The target is a 4Fe-4S ferredoxin from a Candidatus Bathyarchaeota archaeon.

Target sequence: MLARGKLPELRHVLSISVASRLIRNARVLLYSECLRDEWPELLAQEAEGHVALCACLERDHICHITAKLATMIVMGAPRAFKVLTVDGSPHCLQLHFAIRQAARITGRELPIRHLVIEKGQLYEVEPAVVRAARHLSELQGLWSQARGTSDK

Starting minibinder sequence: GSYRERLKRALRELYEKYSGDPEAARFIRAVRDIDDLDNEDLEDAIEIGAAIVRARGLPPFEFEPQ

Folding the sequences together gives this model.
């Protein structure tokens, strides 16, 4: 049995300095804070090799998060982002929107991956689905199926 | 704008025309409220919906953005 990774150190996205050496050339994991309690094993898994930063969208204002992320992209020079939330939560969907908006504001192109947890399973979600969906994993599944039929 | 209204109308027409198909019905439920989507979101939703229609072998749905 492989040992499971441990929870990442608790760091809030709004609290870290954008000039922190942790950010430079880092793969950054942005995640909803509730995952520490709800899906700790999946969070630990996805945090490997990343600097993990959390947000609590019940407490934190999305505009502040978006502005911080835009500043981080420009001043901190991270290599990439990965966003991890549960699926089906309107508050958590805002985190997926925030990083895409931050990239748009800065005009910078960098890799951004979107992942959601639904019923204990991970789904990677494409940007078009992130923008259109109420339920990310469901729309992604339909899109993948439709293209798989077409592409095969 | 009139383009945005054309996009919204197209997506509503897609919904109306294909809502009898089970996968199209799932698509309709999974998309955000049409009135909350901007032009780029509407274009993406129309593209996804059209692809589902094609994959289901239904009469194709075509929309020309302009």

All structures and binding outcomes here are predictions from a computer model of the interface, not measurements.

## Candidate 1: I52V

Q: Binder residue I52, in helix 3, only grazes the target's L142 and A146. What happens when I52V shortens it by one carbon?

A: Predicted binding is essentially unchanged, and the starting design remains the current lead. Valine grazes the same residues, which suggests that the extra carbon contributes little.

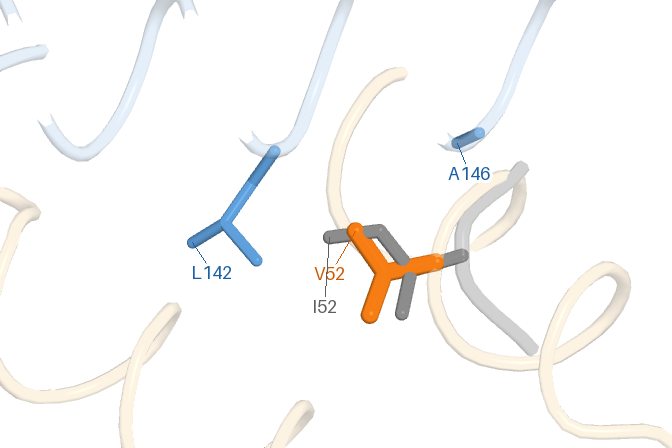
I52V near target L142 and A146, with the old side chain in gray, the new one in orange and target residues in blue. Dashes in these pictures mark polar contacts in a single prediction; some don't hold up in repeat predictions, and the text doesn't count them.

## Candidate 2: D41Q

Q: In the binder's helix 3, D41 rests against the target's R131 and forms a salt bridge with it. How does the longer, neutral side chain of D41Q fare?

A: It brings a predicted gain, and this candidate becomes the current lead. Q41 still lies against R131 but trades the salt bridge for a hydrogen bond to that residue's backbone. The added reach probably allows a fit that outweighs the lost charge pair.

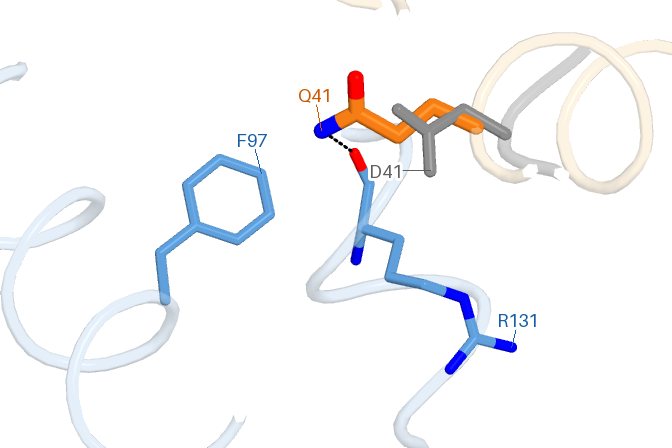
D41Q with the target's F97 and R131.

## Candidate 3: I48L

Q: The binder's I48, in helix 3, sits against target L139 and W143. Does it matter that I48L moves the branch in the side chain while keeping its size and hydrophobicity?

A: Yes, the modelled interaction gets much weaker, so I48 stays. The candidate cannot be placed reliably on the target, leaving its contacts unknown. Isoleucine branches next to the backbone and leucine one carbon further out, so this site may depend on exact shape.

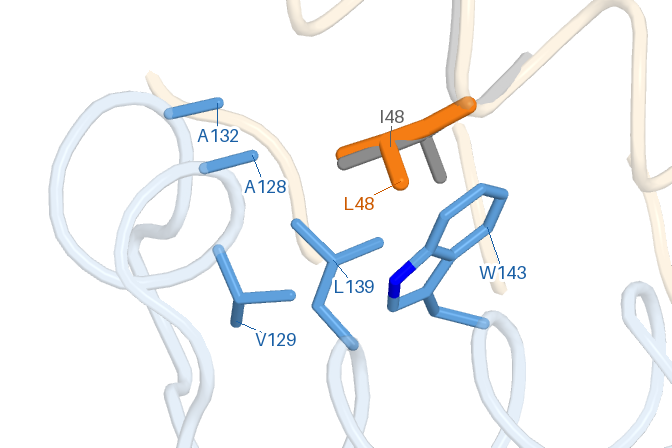
I48L among target residues A128, V129, A132, L139 and W143.

## Candidate 4: R32G

Q: From a binder loop, R32 lies against the target's F97, A132, A133 and R134, and shares a backbone-to-backbone hydrogen bond with A132. What follows when R32G removes the side chain?

A: A large predicted loss follows, and the mutation is dropped. No trustworthy bound arrangement emerges. Glycine can in principle keep a backbone hydrogen bond, but it gives up all side-chain packing and may also make the loop too flexible.

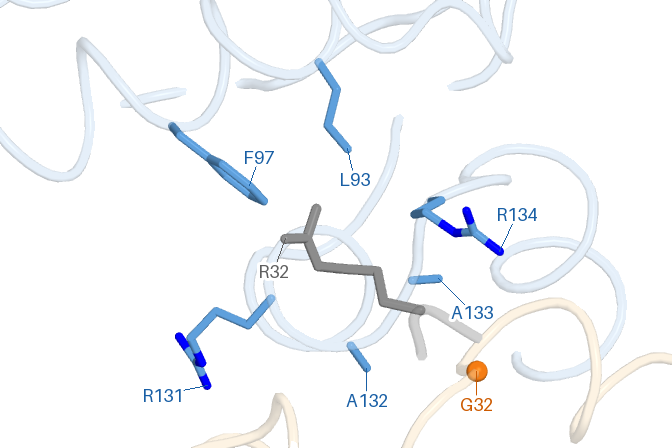
R32G with target L93, F97 and R131 through R134.

## Candidate 5: A45E

Q: A45, in the binder's helix 3, makes only glancing contact with target A132. What does A45E do by putting a longer, negatively charged side chain there?

A: It is predicted to impair binding severely, and the current lead keeps its alanine. How this candidate would sit on the target is uncertain. One plausible reading is that alanine occupies a tight, nonpolar space with no room for a carboxylate. A residue with little contact can still be hard to replace.

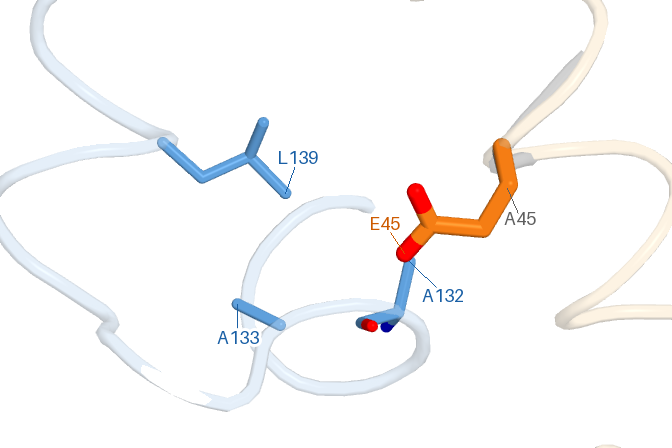
A45E overlaid on the earlier design's pose, near target A132, A133 and L139.

## Candidate 6: D44F

Q: Binder D44, in helix 3, touches the target's A128 and makes a salt bridge to its R131. What comes of exchanging the acid for an aromatic ring with D44F?

A: The modelled interaction weakens sharply, so the candidate is set aside. There is no dependable complex to inspect. Phenylalanine cannot replace the salt bridge, and its ring may be too bulky this close to target A128.

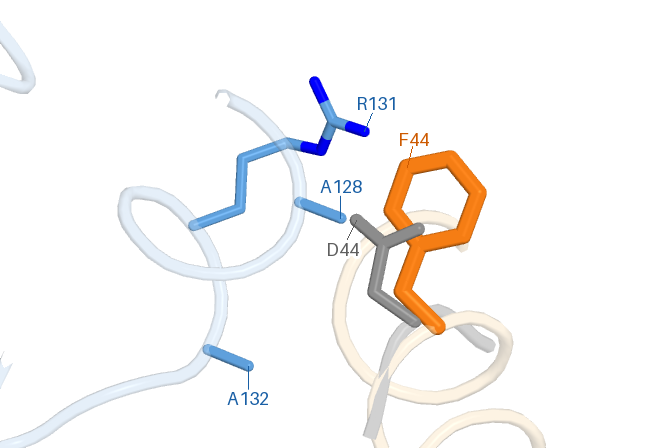
D44F overlaid on the earlier design's pose, beside target A128, R131 and A132.

## Candidate 7: Q41F

Q: In helix 3 of the current lead, Q41 contacts target R131 and hydrogen-bonds to its backbone. Aromatic rings can stack against arginine, so how does Q41F compare?

A: The result is a large predicted loss, and Q41 is retained. The binder's placement becomes unreliable. Aspartate and glutamine are both accommodated here, which suggests that the position suits a polar side chain better than a rigid, hydrophobic ring.

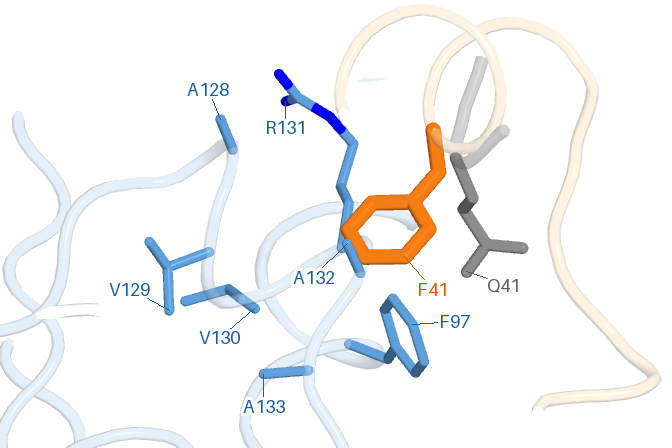
Q41F overlaid on the earlier design's pose, with target F97 and A128 through A133.

## Candidate 8: D44S

Q: The binder's D44 still meets target A128 and pairs with the charge of target R131. What is the effect of D44S, which puts a small, neutral hydroxyl side chain at this point in helix 3?

A: The modelled interaction gets stronger, and the current lead now carries both D41Q and D44S. Serine keeps the contact with A128 and hydrogen-bonds to R131, while binder I48 gains packing against target A128 and V129. Taken with the phenylalanine result, this suggests that a small polar residue lets the helix settle closer while still engaging the arginine.

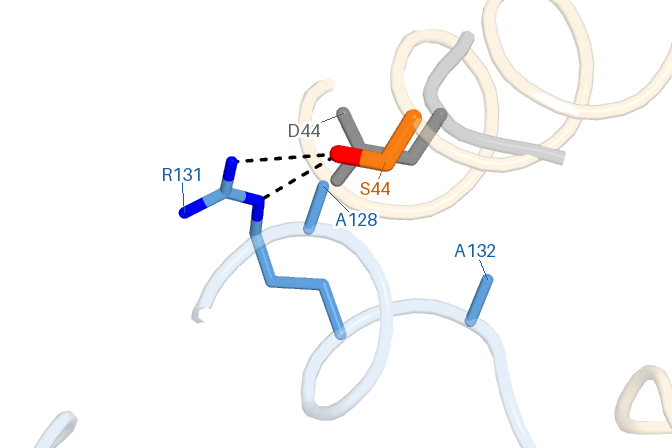
D44S beside the target's A128, R131 and A132.

## Candidate 9: A55I

Q: Further along the binder's helix 3, A55 rests on target A146. How does the larger hydrophobic side chain of A55I affect the interaction?

A: Predicted binding drops steeply, so A55 stays. Isoleucine still touches A146, and the contacts alone do not explain the loss. Its bulk may hold the helix away from the target, or its branching may suit the helix less well than alanine does.

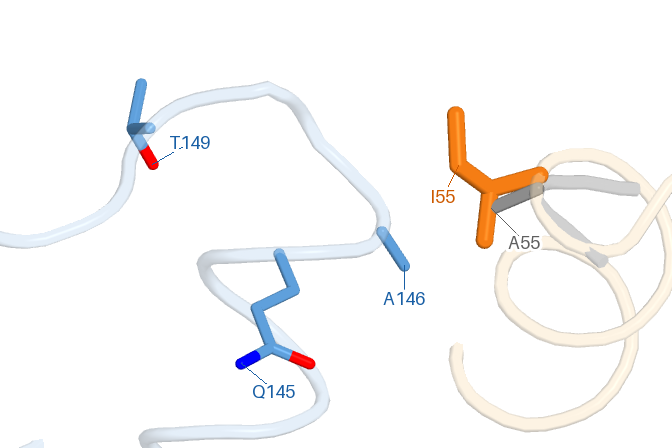
A55I with target residues Q145, A146 and T149.

## Candidate 10: I48V

Q: Binder I48 now reaches from helix 3 to the target's A128, V129, L139 and W143. What happens when I48V keeps the branch next to the backbone but removes a carbon?

A: The mutation is predicted to impair binding greatly and is not kept. Valine holds on to L139 and W143 but no longer reaches A128 or V129. New contacts, from binder E23 to target L142 and from binder E47 and A51 to target W143, do not compensate. Since leucine also fares badly, the site appears to need both the size and the shape of isoleucine.

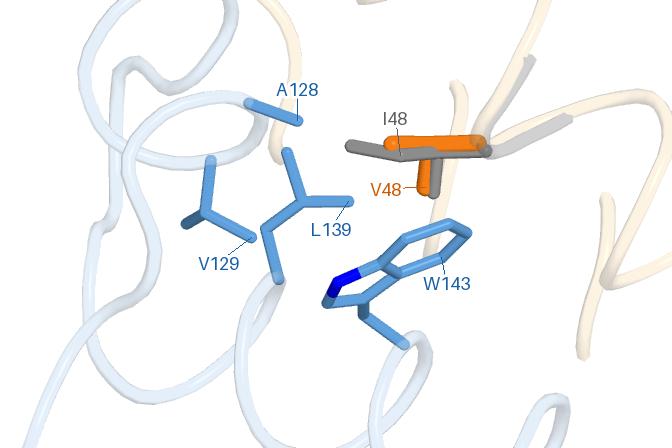
I48V among the target's A128, V129, L139 and W143.

## Candidate 11: R32Y

Q: The binder's loop residue R32 lies along target F97, A132, A133 and R134, with its backbone hydrogen-bonded to that of A132. How does R32Y, which offers another large side chain, perform there?

A: It produces a large predicted loss, and arginine remains. The model gives no reliable placement for this candidate. Bulk alone seems insufficient, perhaps because a stiff ring cannot follow the path of arginine's long, flexible chain and lacks its charge.

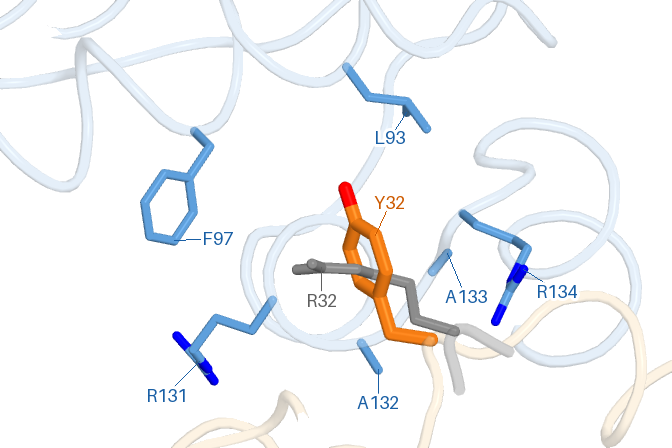
R32Y with target L93, F97 and R131 through R134.

## Candidate 12: R32E

Q: Binder R32 has the same contacts with target F97 and A132 through R134. What if R32E keeps a flexible, charged side chain in the loop but makes it shorter and negative?

A: The modelled interaction becomes far weaker, so the current lead stands. Again the bound arrangement is unresolved. An acid might seem a natural partner for the target's R131 and R134, but glycine, tyrosine and glutamate together point to a need for arginine's combination of reach and a positive, hydrogen-bonding tip.

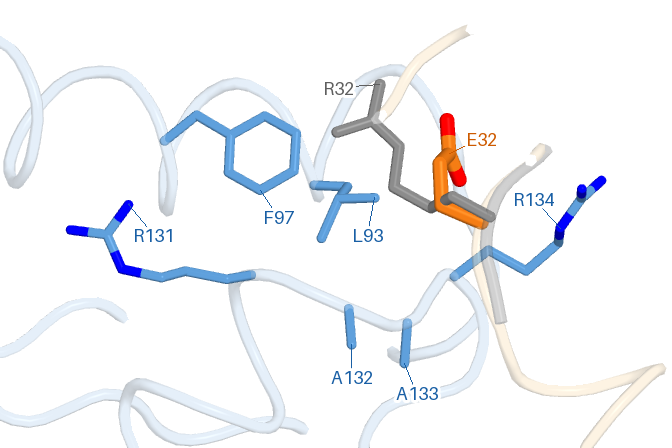
R32E with target L93, F97 and R131 through R134.

## Candidate 13: Q41E

Q: Binder Q41, in helix 3, leans on target R131 and hydrogen-bonds to its backbone. What does Q41E do by adding a negative charge at nearly the same size?

A: It is predicted to improve binding, and the current lead now has E41 alongside S44. Glutamate stays against R131, without the backbone hydrogen bond or a salt bridge. Binder R32 now bonds to that backbone instead and loses its packing on target A132, while binder E47 and A51 gain contact with target W143.

Glutamate may combine glutamine's useful length with a general attraction to nearby positive charge. The shifts at other residues could contribute as well.

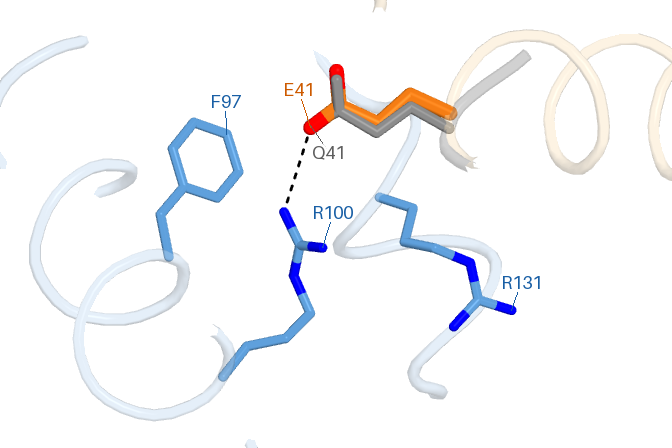
Q41E with the target's F97, R100 and R131.

## Candidate 14: S19R

Q: S19 lies in a binder loop and has no consistent contact with the target. Does the long, positive side chain of S19R make a difference?

A: Predicted binding stays about level, and the mutation is not carried forward. Arginine finds no lasting partner on the target either, probably because the position is too far from the interface.

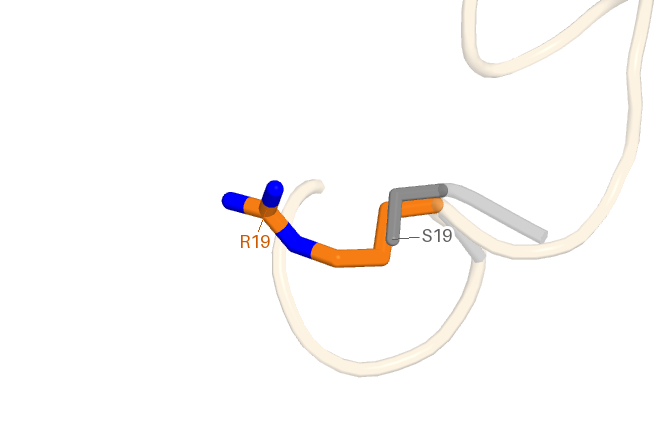
S19R, with no target residue near enough to draw.

## Candidate 15: I52V

Q: Binder I52, in helix 3, still only brushes target L142 and A146. How does I52V behave now that E41 and S44 are in place?

A: Once more there is no appreciable predicted gain or loss, and I52 stays. Valine brushes the same residues. A hydrogen bond between binder E23 and target Q145 disappears, which suggests that this bond counts for little.

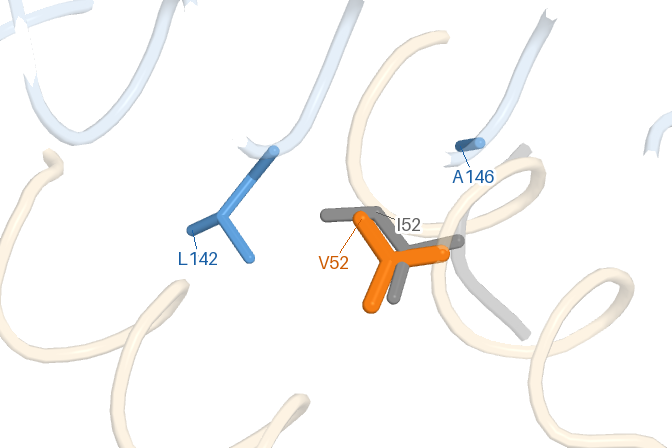
I52V beside the target's L142 and A146.

## Candidate 16: K17R

Q: K17, in the binder's helix 1, makes no persistent contact with the target. What results from swapping one positive side chain for another with K17R?

A: The modelled interaction is about as strong as before, so the current lead is unchanged. Arginine does not engage the target either, and a swap that preserves charge away from the interface presumably alters little.

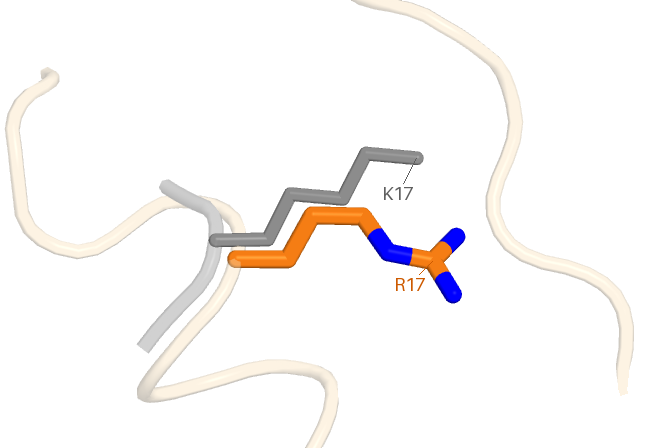
K17R, with no target residue within drawing range.

## Candidate 17: L37M

Q: The binder's loop residue L37 lightly touches target R131 and A132. How does L37M, with its unbranched and more flexible hydrophobic chain, compare?

A: The two are roughly equal in predicted binding, and L37 is kept. Methionine makes the same light contacts, and binder R32 regains its packing on target A132 without evident benefit. The position seems to accept either of these similarly sized nonpolar residues.

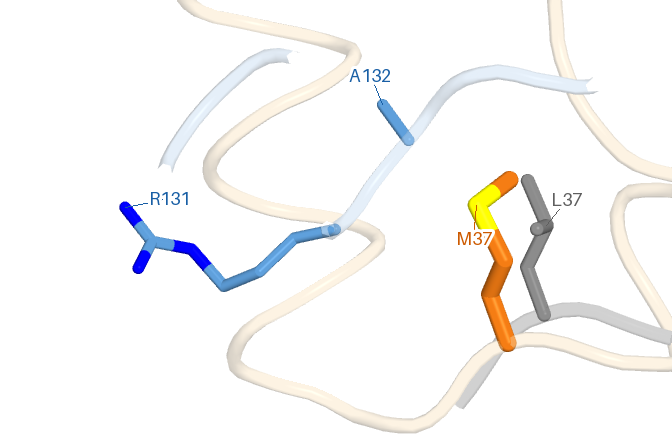
L37M near target residues R131 and A132.

## Candidate 18: R9A

Q: Binder R9 sits in helix 1 without a regular partner on the target. What happens when R9A removes its charge and most of its side chain?

A: The prediction hardly moves, and the current lead keeps R9. Alanine is likewise out of steady contact, so this arginine, unlike the binder's R32, appears to play little part in recognition.

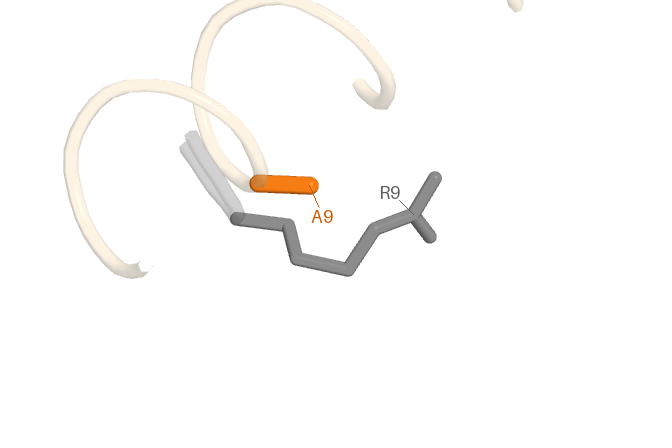
R9A, with no target residue close enough to show.

## Candidate 19: E23D

Q: In the binder's helix 2, E23 hydrogen-bonds to target Q145. What is the effect of E23D, which keeps the charge on a shorter chain?

A: Modelled binding is much the same, and the mutation is not adopted. Aspartate rests against target L142 instead of bonding to Q145, and binder A51 loses contact with target W143. These contacts may be minor, or the changes may offset one another.

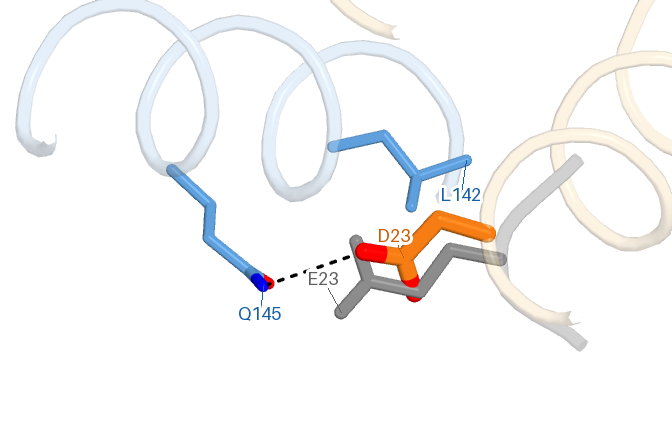
E23D with the target's L142 and Q145.

## The resulting design

The best design is candidate 13: GSYRERLKRALRELYEKYSGDPEAARFIRAVRDIDDLDNEELESAIEIGAAIVRARGLPPFEFEPQ

It differs from the start by D41E and D44S. Its predicted binding is far stronger, and its interface is modelled with confidence. It also shows salt bridges absent at the start, from binder D33 to target R134 and from binder E40 to target R104, although no candidate tests their contribution.

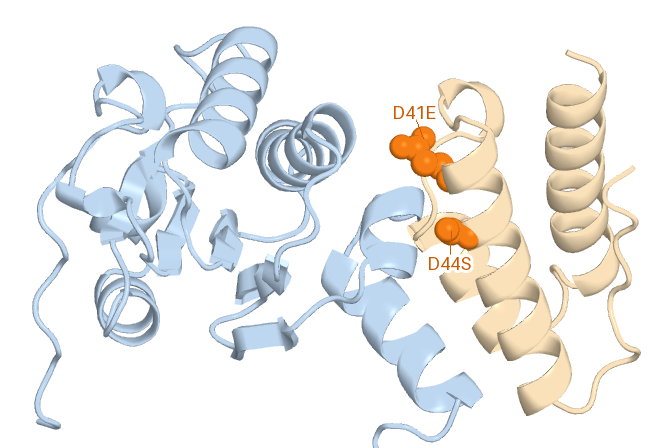
The whole final complex, with the target in pale blue, the binder in pale orange and the side chains changed by D41E and D44S as orange spheres.

## What the predictions favor

The predictions favor a binder that keeps arginine at position 32 and isoleucine at position 48. The arginine lies against target F97, A133 and R134 and hydrogen-bonds to the target backbone at R131 and A132. The isoleucine fits the hydrophobic patch of target A128, V129, L139 and W143. Every replacement tried at either position brings a large predicted loss, even leucine or valine at 48.

Facing target R131, the preference is for polar side chains of suitable length: glutamate, or less favorably glutamine, at binder position 41, and a small serine at 44. Both starting aspartates form salt bridges and both are outperformed, so a salt bridge alone does not identify the best residue.

Binder R26, F27, A30 and V31 also engage the target, around R134, H135, E138, L139 and L142, but their preferences are untested. The mutations tried at binder positions 9, 17, 19, 23, 37 and 52 make little predicted difference. What the predictions argue against is added bulk where helix 3 faces the target: phenylalanine at 41 or 44, glutamate in place of A45, and isoleucine in place of A55.